# Mutating a minibinder against an NTR domain-containing protein

Target, an NTR domain-containing protein: MDLACGPGVDYVYKANLVKVEHNDNYDNYIMKIVQIIKQGTDADPLQQERNFISHRNCRDKLEMLRGRDYLIWGVTGDLWLQPSGYSYIIGKETWIEWWPNDRECQNPENEQLCNDYFVVSENLAVVGCPN

Starting binder: GKTLTLRKKQDGKNLVVTLQYGDLVITFTFEPDDNGKFDVDKMTEVMFAAMKETGMLSVFPAKLDDEEIKDRLEIFLGLLLLSPDSEMVVTILN

Predicted starting complex, target first:
């Protein structure tokens, strides 16, 4: 998690998965950016929906559920600008991790994950990365 | 950023795709199969090879390997084919 604030990382967000669009060649994970931990190239992502696009080869490896929050970070090379705004590639340098809330951590099946996440989240500054 | 322009045009049953990066322009004509479908995997390989031969791959960040570039190109092609517009302009950051 200290790597999230490292010089190679362009952005670090808490994002809510709003919708998944499955297409023949790619999947579009439409994420609402609910918190900026590290602001990068995209200047105005907060409370906006952004397209996070993966090649269909990753479809079975991305086990994301609609309505959940995720920690997501990536590099500048995975950003595209179109007239509609920035889109993001989910690539080899993208990190995605479920961000459980307090209620989800009360479920005994999630206890180990939440303990692991709590240790990791202590290393994430609530106020974001130092510049 | 580096701007790649992708254009599509119907020519009879064929699909004409044009890639442009600055002064570099490549045009492809693809034939559909018997069901009117296009083989996007084959199209991607053809486009990648031409982009490599002409130097157009420099639109992508230098750190990407061939498979990463092909994945992105396939995504762009998928987006272009589903778009109602004949032109898609993408600025790629490094």

All structures and effects on binding here are computed rather than measured, so they may be mistaken.

## 1. What does changing the binder's R to M at position 72 do?

It is predicted to impair binding severely. In the binder's second helix, R72 forms a salt bridge with target D78 and rests against target I89. With methionine, the complex cannot be modelled reliably, so the lost charge is only a plausible cause. The starting design remains the incumbent, on which the next trial builds.

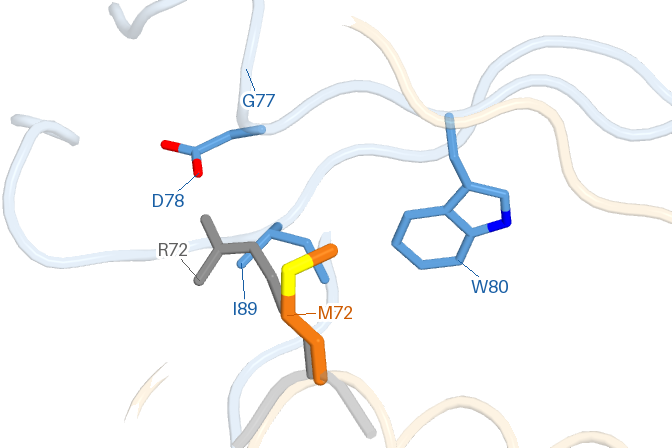
R to M at position 72, with the old side chain gray, the new one orange, and target G77, D78, W80 and I89 blue. Only one of the repeated predictions is pictured each time, with dashes for its possible hydrogen bonds; the text goes by what most predictions agree on, which may be fewer bonds.

## 2. How do D to P at position 65, R to E at position 72 and L to Q at position 82 fare together?

The combination is predicted to be deleterious and is dropped. Binder E72 puts a negative charge near target D78, while Q82 only grazes target N23 and Y26, where leucine was seated. The binder's loop also loses salt bridges from D65 to target K92 and from K63 to target E93. No single mutation can be blamed.

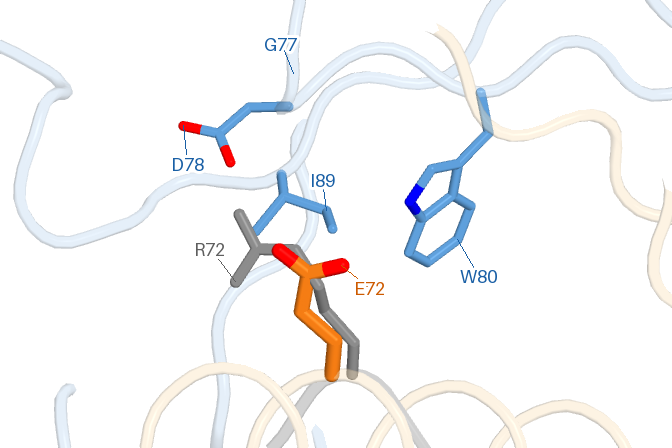
R to E at position 72, with target D78, W80 and I89.

## 3. What about R to H at position 72?

A large loss of binding is predicted, so arginine stays. Histidine still touches target I89, but a hydrogen bond replaces the salt bridge to target D78. Being shorter and mostly uncharged, it is probably a poorer partner for that carboxylate.

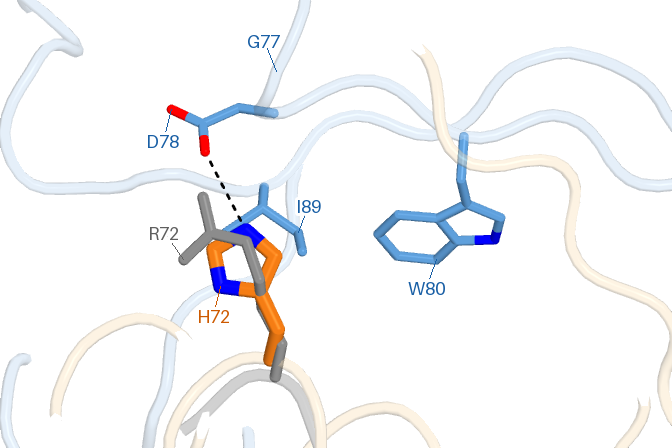
R to H at position 72, beside target D78, W80 and I89.

## 4. What follows from M to E at position 88?

This mutation is predicted to be neutral and is not kept. In the binder's fourth strand, methionine only brushes target Q82, and glutamate only brushes target P83, so little seems to be at stake.

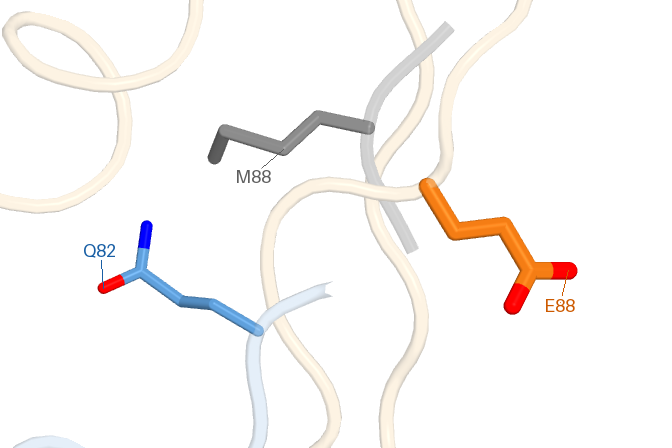
M to E at position 88, near target Q82.

## 5. How does L to M at position 93 affect binding?

It is predicted to improve binding, and this variant becomes the incumbent. Near the binder's C terminus, both residues touch target T41, L79 and Y86 and form a backbone hydrogen bond with that L79. Methionine also reaches target T76. Its longer, flexible chain may fill the site better, although binder T91 loses its packing against target L81.

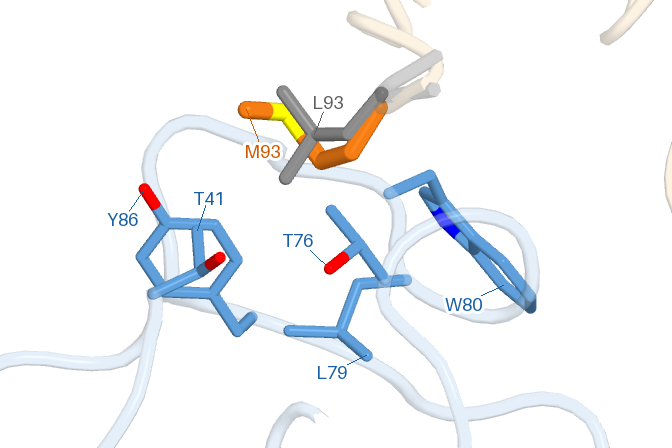
L to M at position 93, among target T41, T76, L79 and Y86.

## 6. What happens with K to T at position 63?

The predicted effect is neutral, and the incumbent stands. Threonine gives up the salt bridge from the binder's loop to target E93 and finds no lasting replacement. That pairing may be worth little, as is common where water competes for the charges.

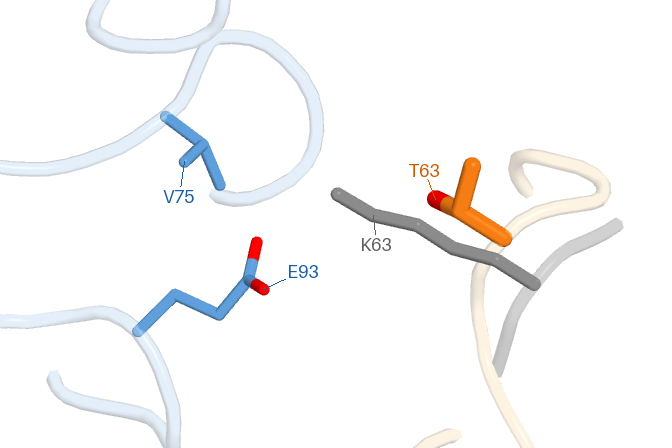
K to T at position 63, with target V75 and E93.

## 7. How does M to R at position 93 fare?

It is predicted to be strongly deleterious, so methionine stays. Arginine still touches target T41 and Y86, even hydrogen bonding to the latter, but loses target T76 and L79, including the backbone hydrogen bond. A charged tip probably fits poorly where a nonpolar chain sat.

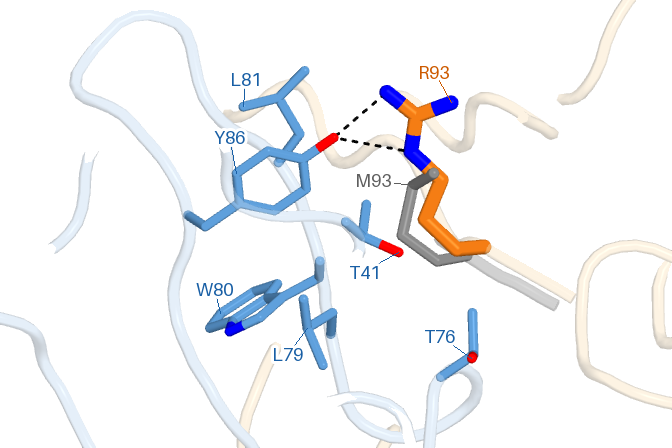
M to R at position 93, among target T41, T76, L79 and Y86.

## 8. What comes of combining E to S at position 74, V to P at position 89 and T to M at position 91?

Together they are predicted to be beneficial, and all three enter the incumbent. In the binder's second helix, S74 gives up glutamate's salt bridge to target R56, keeps a hydrogen bond to target H55 and bonds to target N25 through both side chain and backbone. In the fourth strand, P89 stays as peripheral as valine was, while M91 keeps the backbone hydrogen bond with target L81 and adds nonpolar contact there. The new hydrogen bonds or the added packing could be responsible, but the trial cannot separate them.

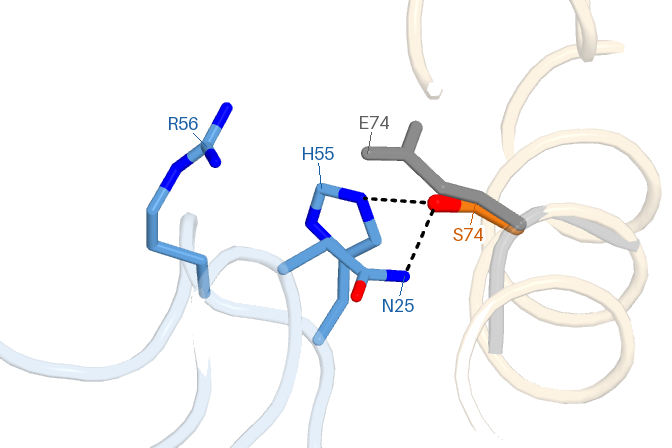
E to S at position 74, with target N25, H55 and R56.

## 9. What is the effect of R to Y at position 72?

Tyrosine is predicted to impair binding greatly and is discarded. Like arginine, it hydrogen bonds to the backbone of target G77 and touches target I89, but it offers target D78 a hydrogen bond and packing in place of a salt bridge. As with histidine, contact seems a poor substitute for positive charge.

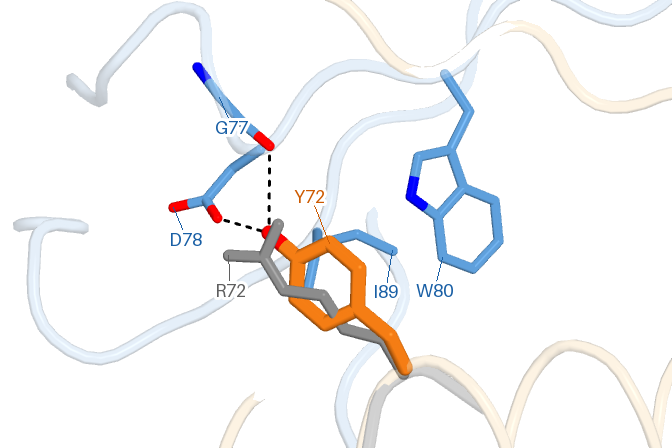
R to Y at position 72, beside target G77, D78 and I89.

## 10. And K to L at position 63?

This is predicted to be neutral, so lysine remains. Leucine, like threonine, makes no persistent contact, again suggesting that the salt bridge to target E93 is dispensable.

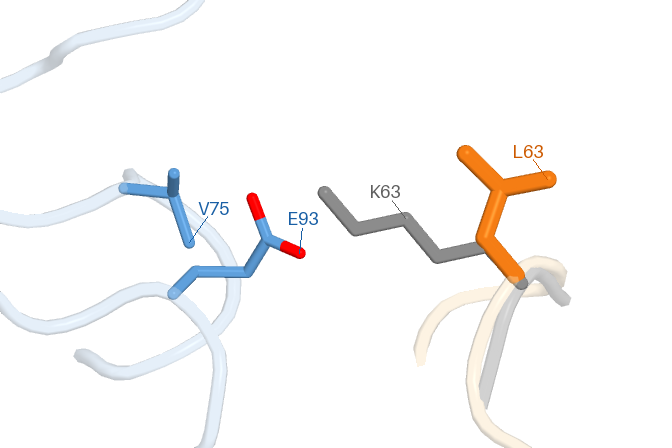
K to L at position 63, near target V75 and E93.

## 11. What does L to E at position 82 do?

The prediction is strongly deleterious, and the incumbent holds. From the binder's second helix, either residue only skims target N23 and Y26, so direct contacts explain little. Binder S74 does lose its hydrogen bonds to target N25, hinting that the added charge disturbs the neighbouring fit.

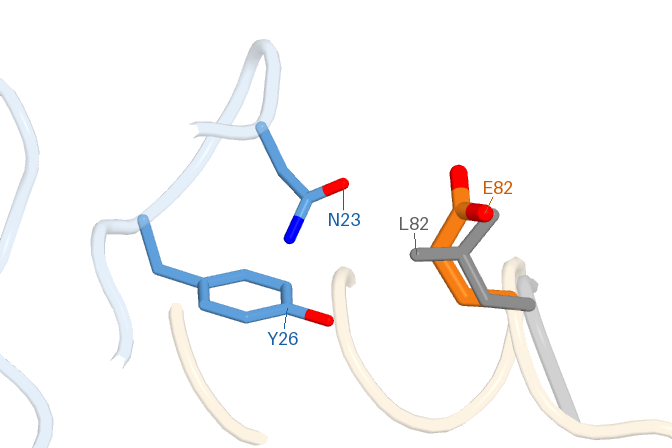
L to E at position 82, with target N23 and Y26.

## 12. How does G to Y at position 78 turn out?

Binding is predicted to be sharply impaired, so glycine is retained. Glycine, in the second helix, lies lightly against target N25 and Y26, whereas tyrosine contacts and hydrogen bonds to target N23. Despite other new contacts, binder V40 parts from target N25, and binder D41 and K63 lose their salt bridges. The bulky ring may shift how the binder sits.

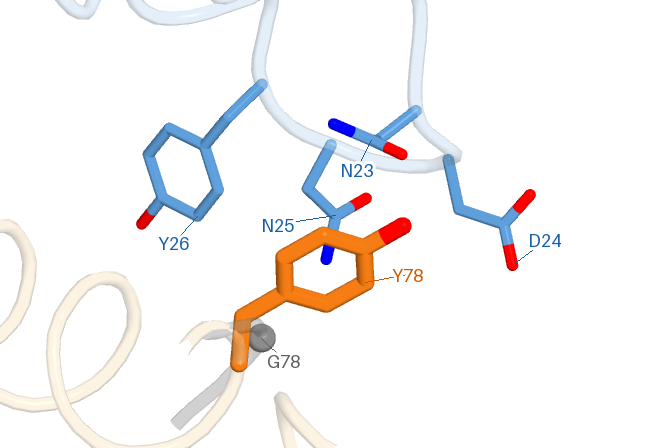
G to Y at position 78, beside target N23, D24, N25 and Y26.

## 13. What results from F to L at position 76?

The mutation is predicted to improve binding and joins the incumbent. Both side chains lean on target W80 from the second helix. With leucine, binder R72 also reaches W80, though it loses its hydrogen bond to target G77. Binder P61 now meets that G77, and binder D71 hydrogen bonds to target N57. The smaller side chain may let its neighbours settle closer.

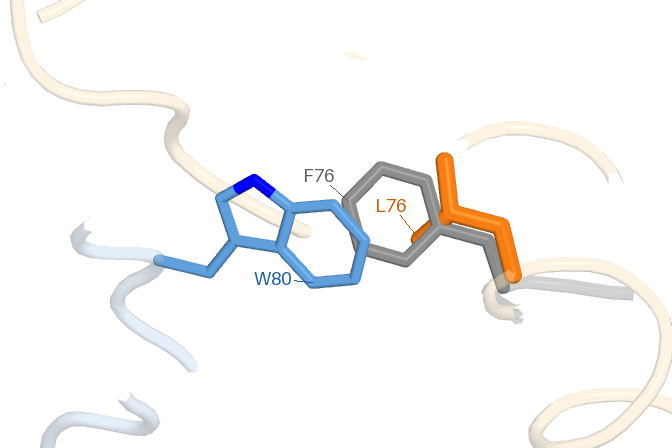
F to L at position 76, next to target W80.

## 14. What about D to E at position 41?

It is predicted to be neutral and is left out. The longer glutamate loses the salt bridge from the binder's first helix to target R56, which suggests that this link contributes little.

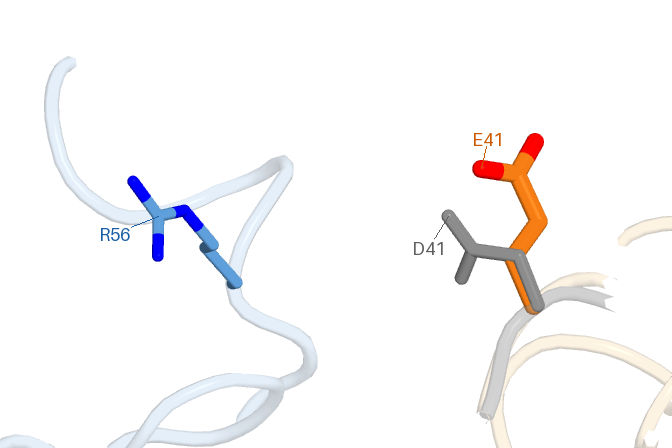
D to E at position 41, with target R56.

## 15. How does E to D at position 68 compare?

Predicted binding is essentially unchanged, and glutamate stays. Both residues meet target K92 from the second helix, and aspartate adds a salt bridge to it without evident benefit.

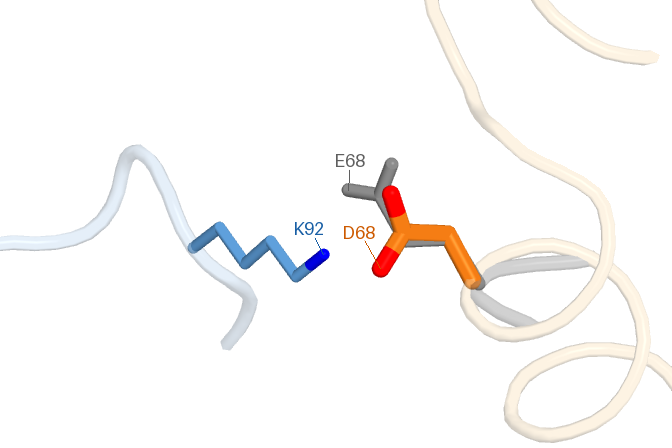
E to D at position 68, near target K92.

## 16. What happens with M to N at position 88?

Asparagine is predicted to be neutral and is not adopted. It turns a glancing contact with target Q82 into a hydrogen bond, which may merely replace bonds to water.

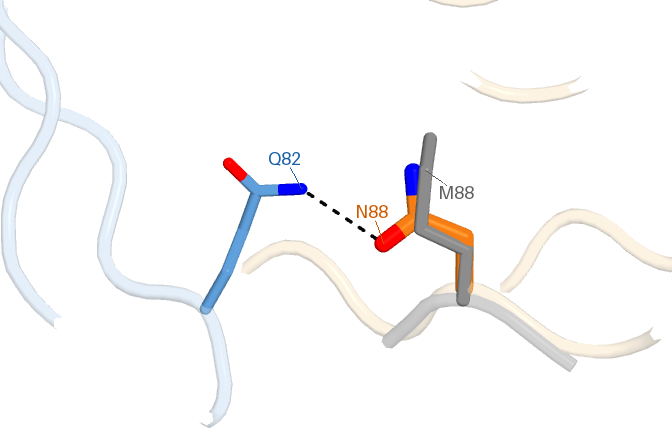
M to N at position 88, beside target Q82.

## 17. What do L to M at position 79, M to L at position 93 and N to Q at position 94 do jointly?

The set is predicted to be neutral, leaving the incumbent in place. Binder M79, in the second helix, keeps target Y26 and trades target I53 for W80. Binder L93 holds methionine's contacts, this time including target T76, and the terminal Q94 remains marginal. Methionine's earlier advantage at position 93 may depend on context, or the other mutations may offset its loss.

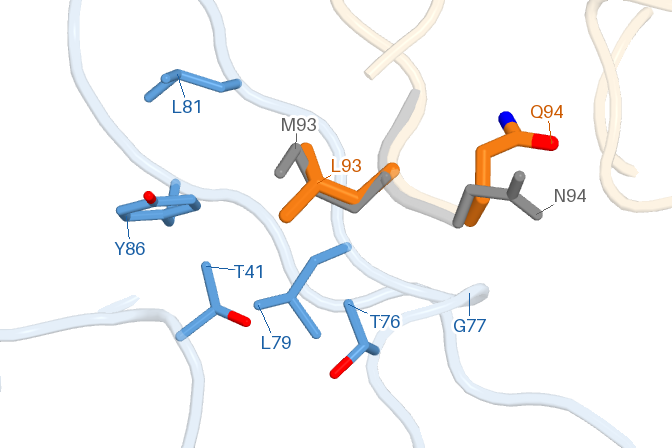
M to L at position 93 and N to Q at position 94, with target T41, T76, G77, L79 and Y86.

## 18. How do K to S at position 63, S to E at position 74 and N to Q at position 94 combine?

Their net effect is predicted to be neutral, and none is kept. Binder S63 lets go of target E93, and Q94 stays peripheral. Binder E74 exchanges hydrogen bonds to target N25 for packing there and a salt bridge to target R56. Serine may therefore not have driven the gain in trial 8, though neither trial isolates it.

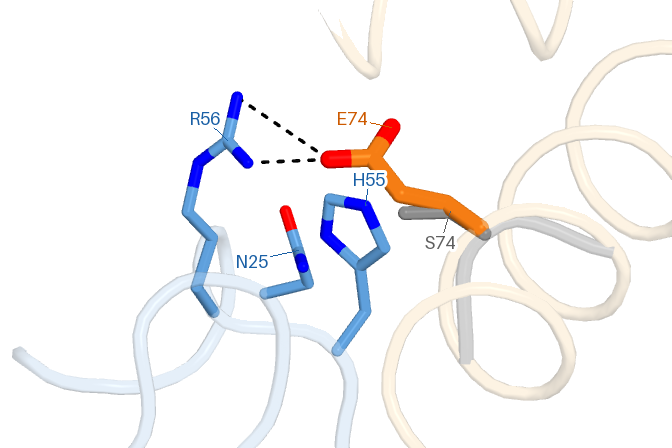
S to E at position 74, with target N25, H55 and R56.

## What does this target want from a binder?

The best design is the incumbent from trial 13, predicted to bind far better than the start. It carries S74, L76, P89, M91 and M93.

Final binder: GKTLTLRKKQDGKNLVVTLQYGDLVITFTFEPDDNGKFDVDKMTEVMFAAMKETGMLSVFPAKLDDEEIKDRLSILLGLLLLSPDSEMPVMIMN

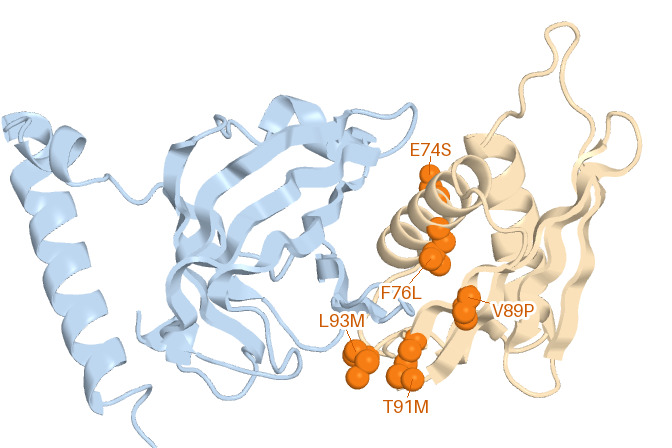
The whole final complex, with the target pale blue, the binder pale orange and side chains that differ from the start as orange spheres.

The predictions favor an interface carried by the binder's second helix, fourth strand and tail. On the helix, they favor arginine at position 72 opposite target D78, and nonpolar residues at 75, 76 and 79 over target Y26, I53 and W80, with leucine ahead of phenylalanine at 76. Serine or glutamate at 74 can hydrogen bond to target H55. Binder positions 91 and 93 pair their backbones with target L81 and L79, and a flexible nonpolar side chain such as methionine suits 93.

Binder positions 41, 63, 68 and 88 tolerate the mutations tried, even as polar contacts come and go. The predictions argue against replacing the binder's R72, or placing a bulky ring at 78, a negative charge at 82 or arginine at 93.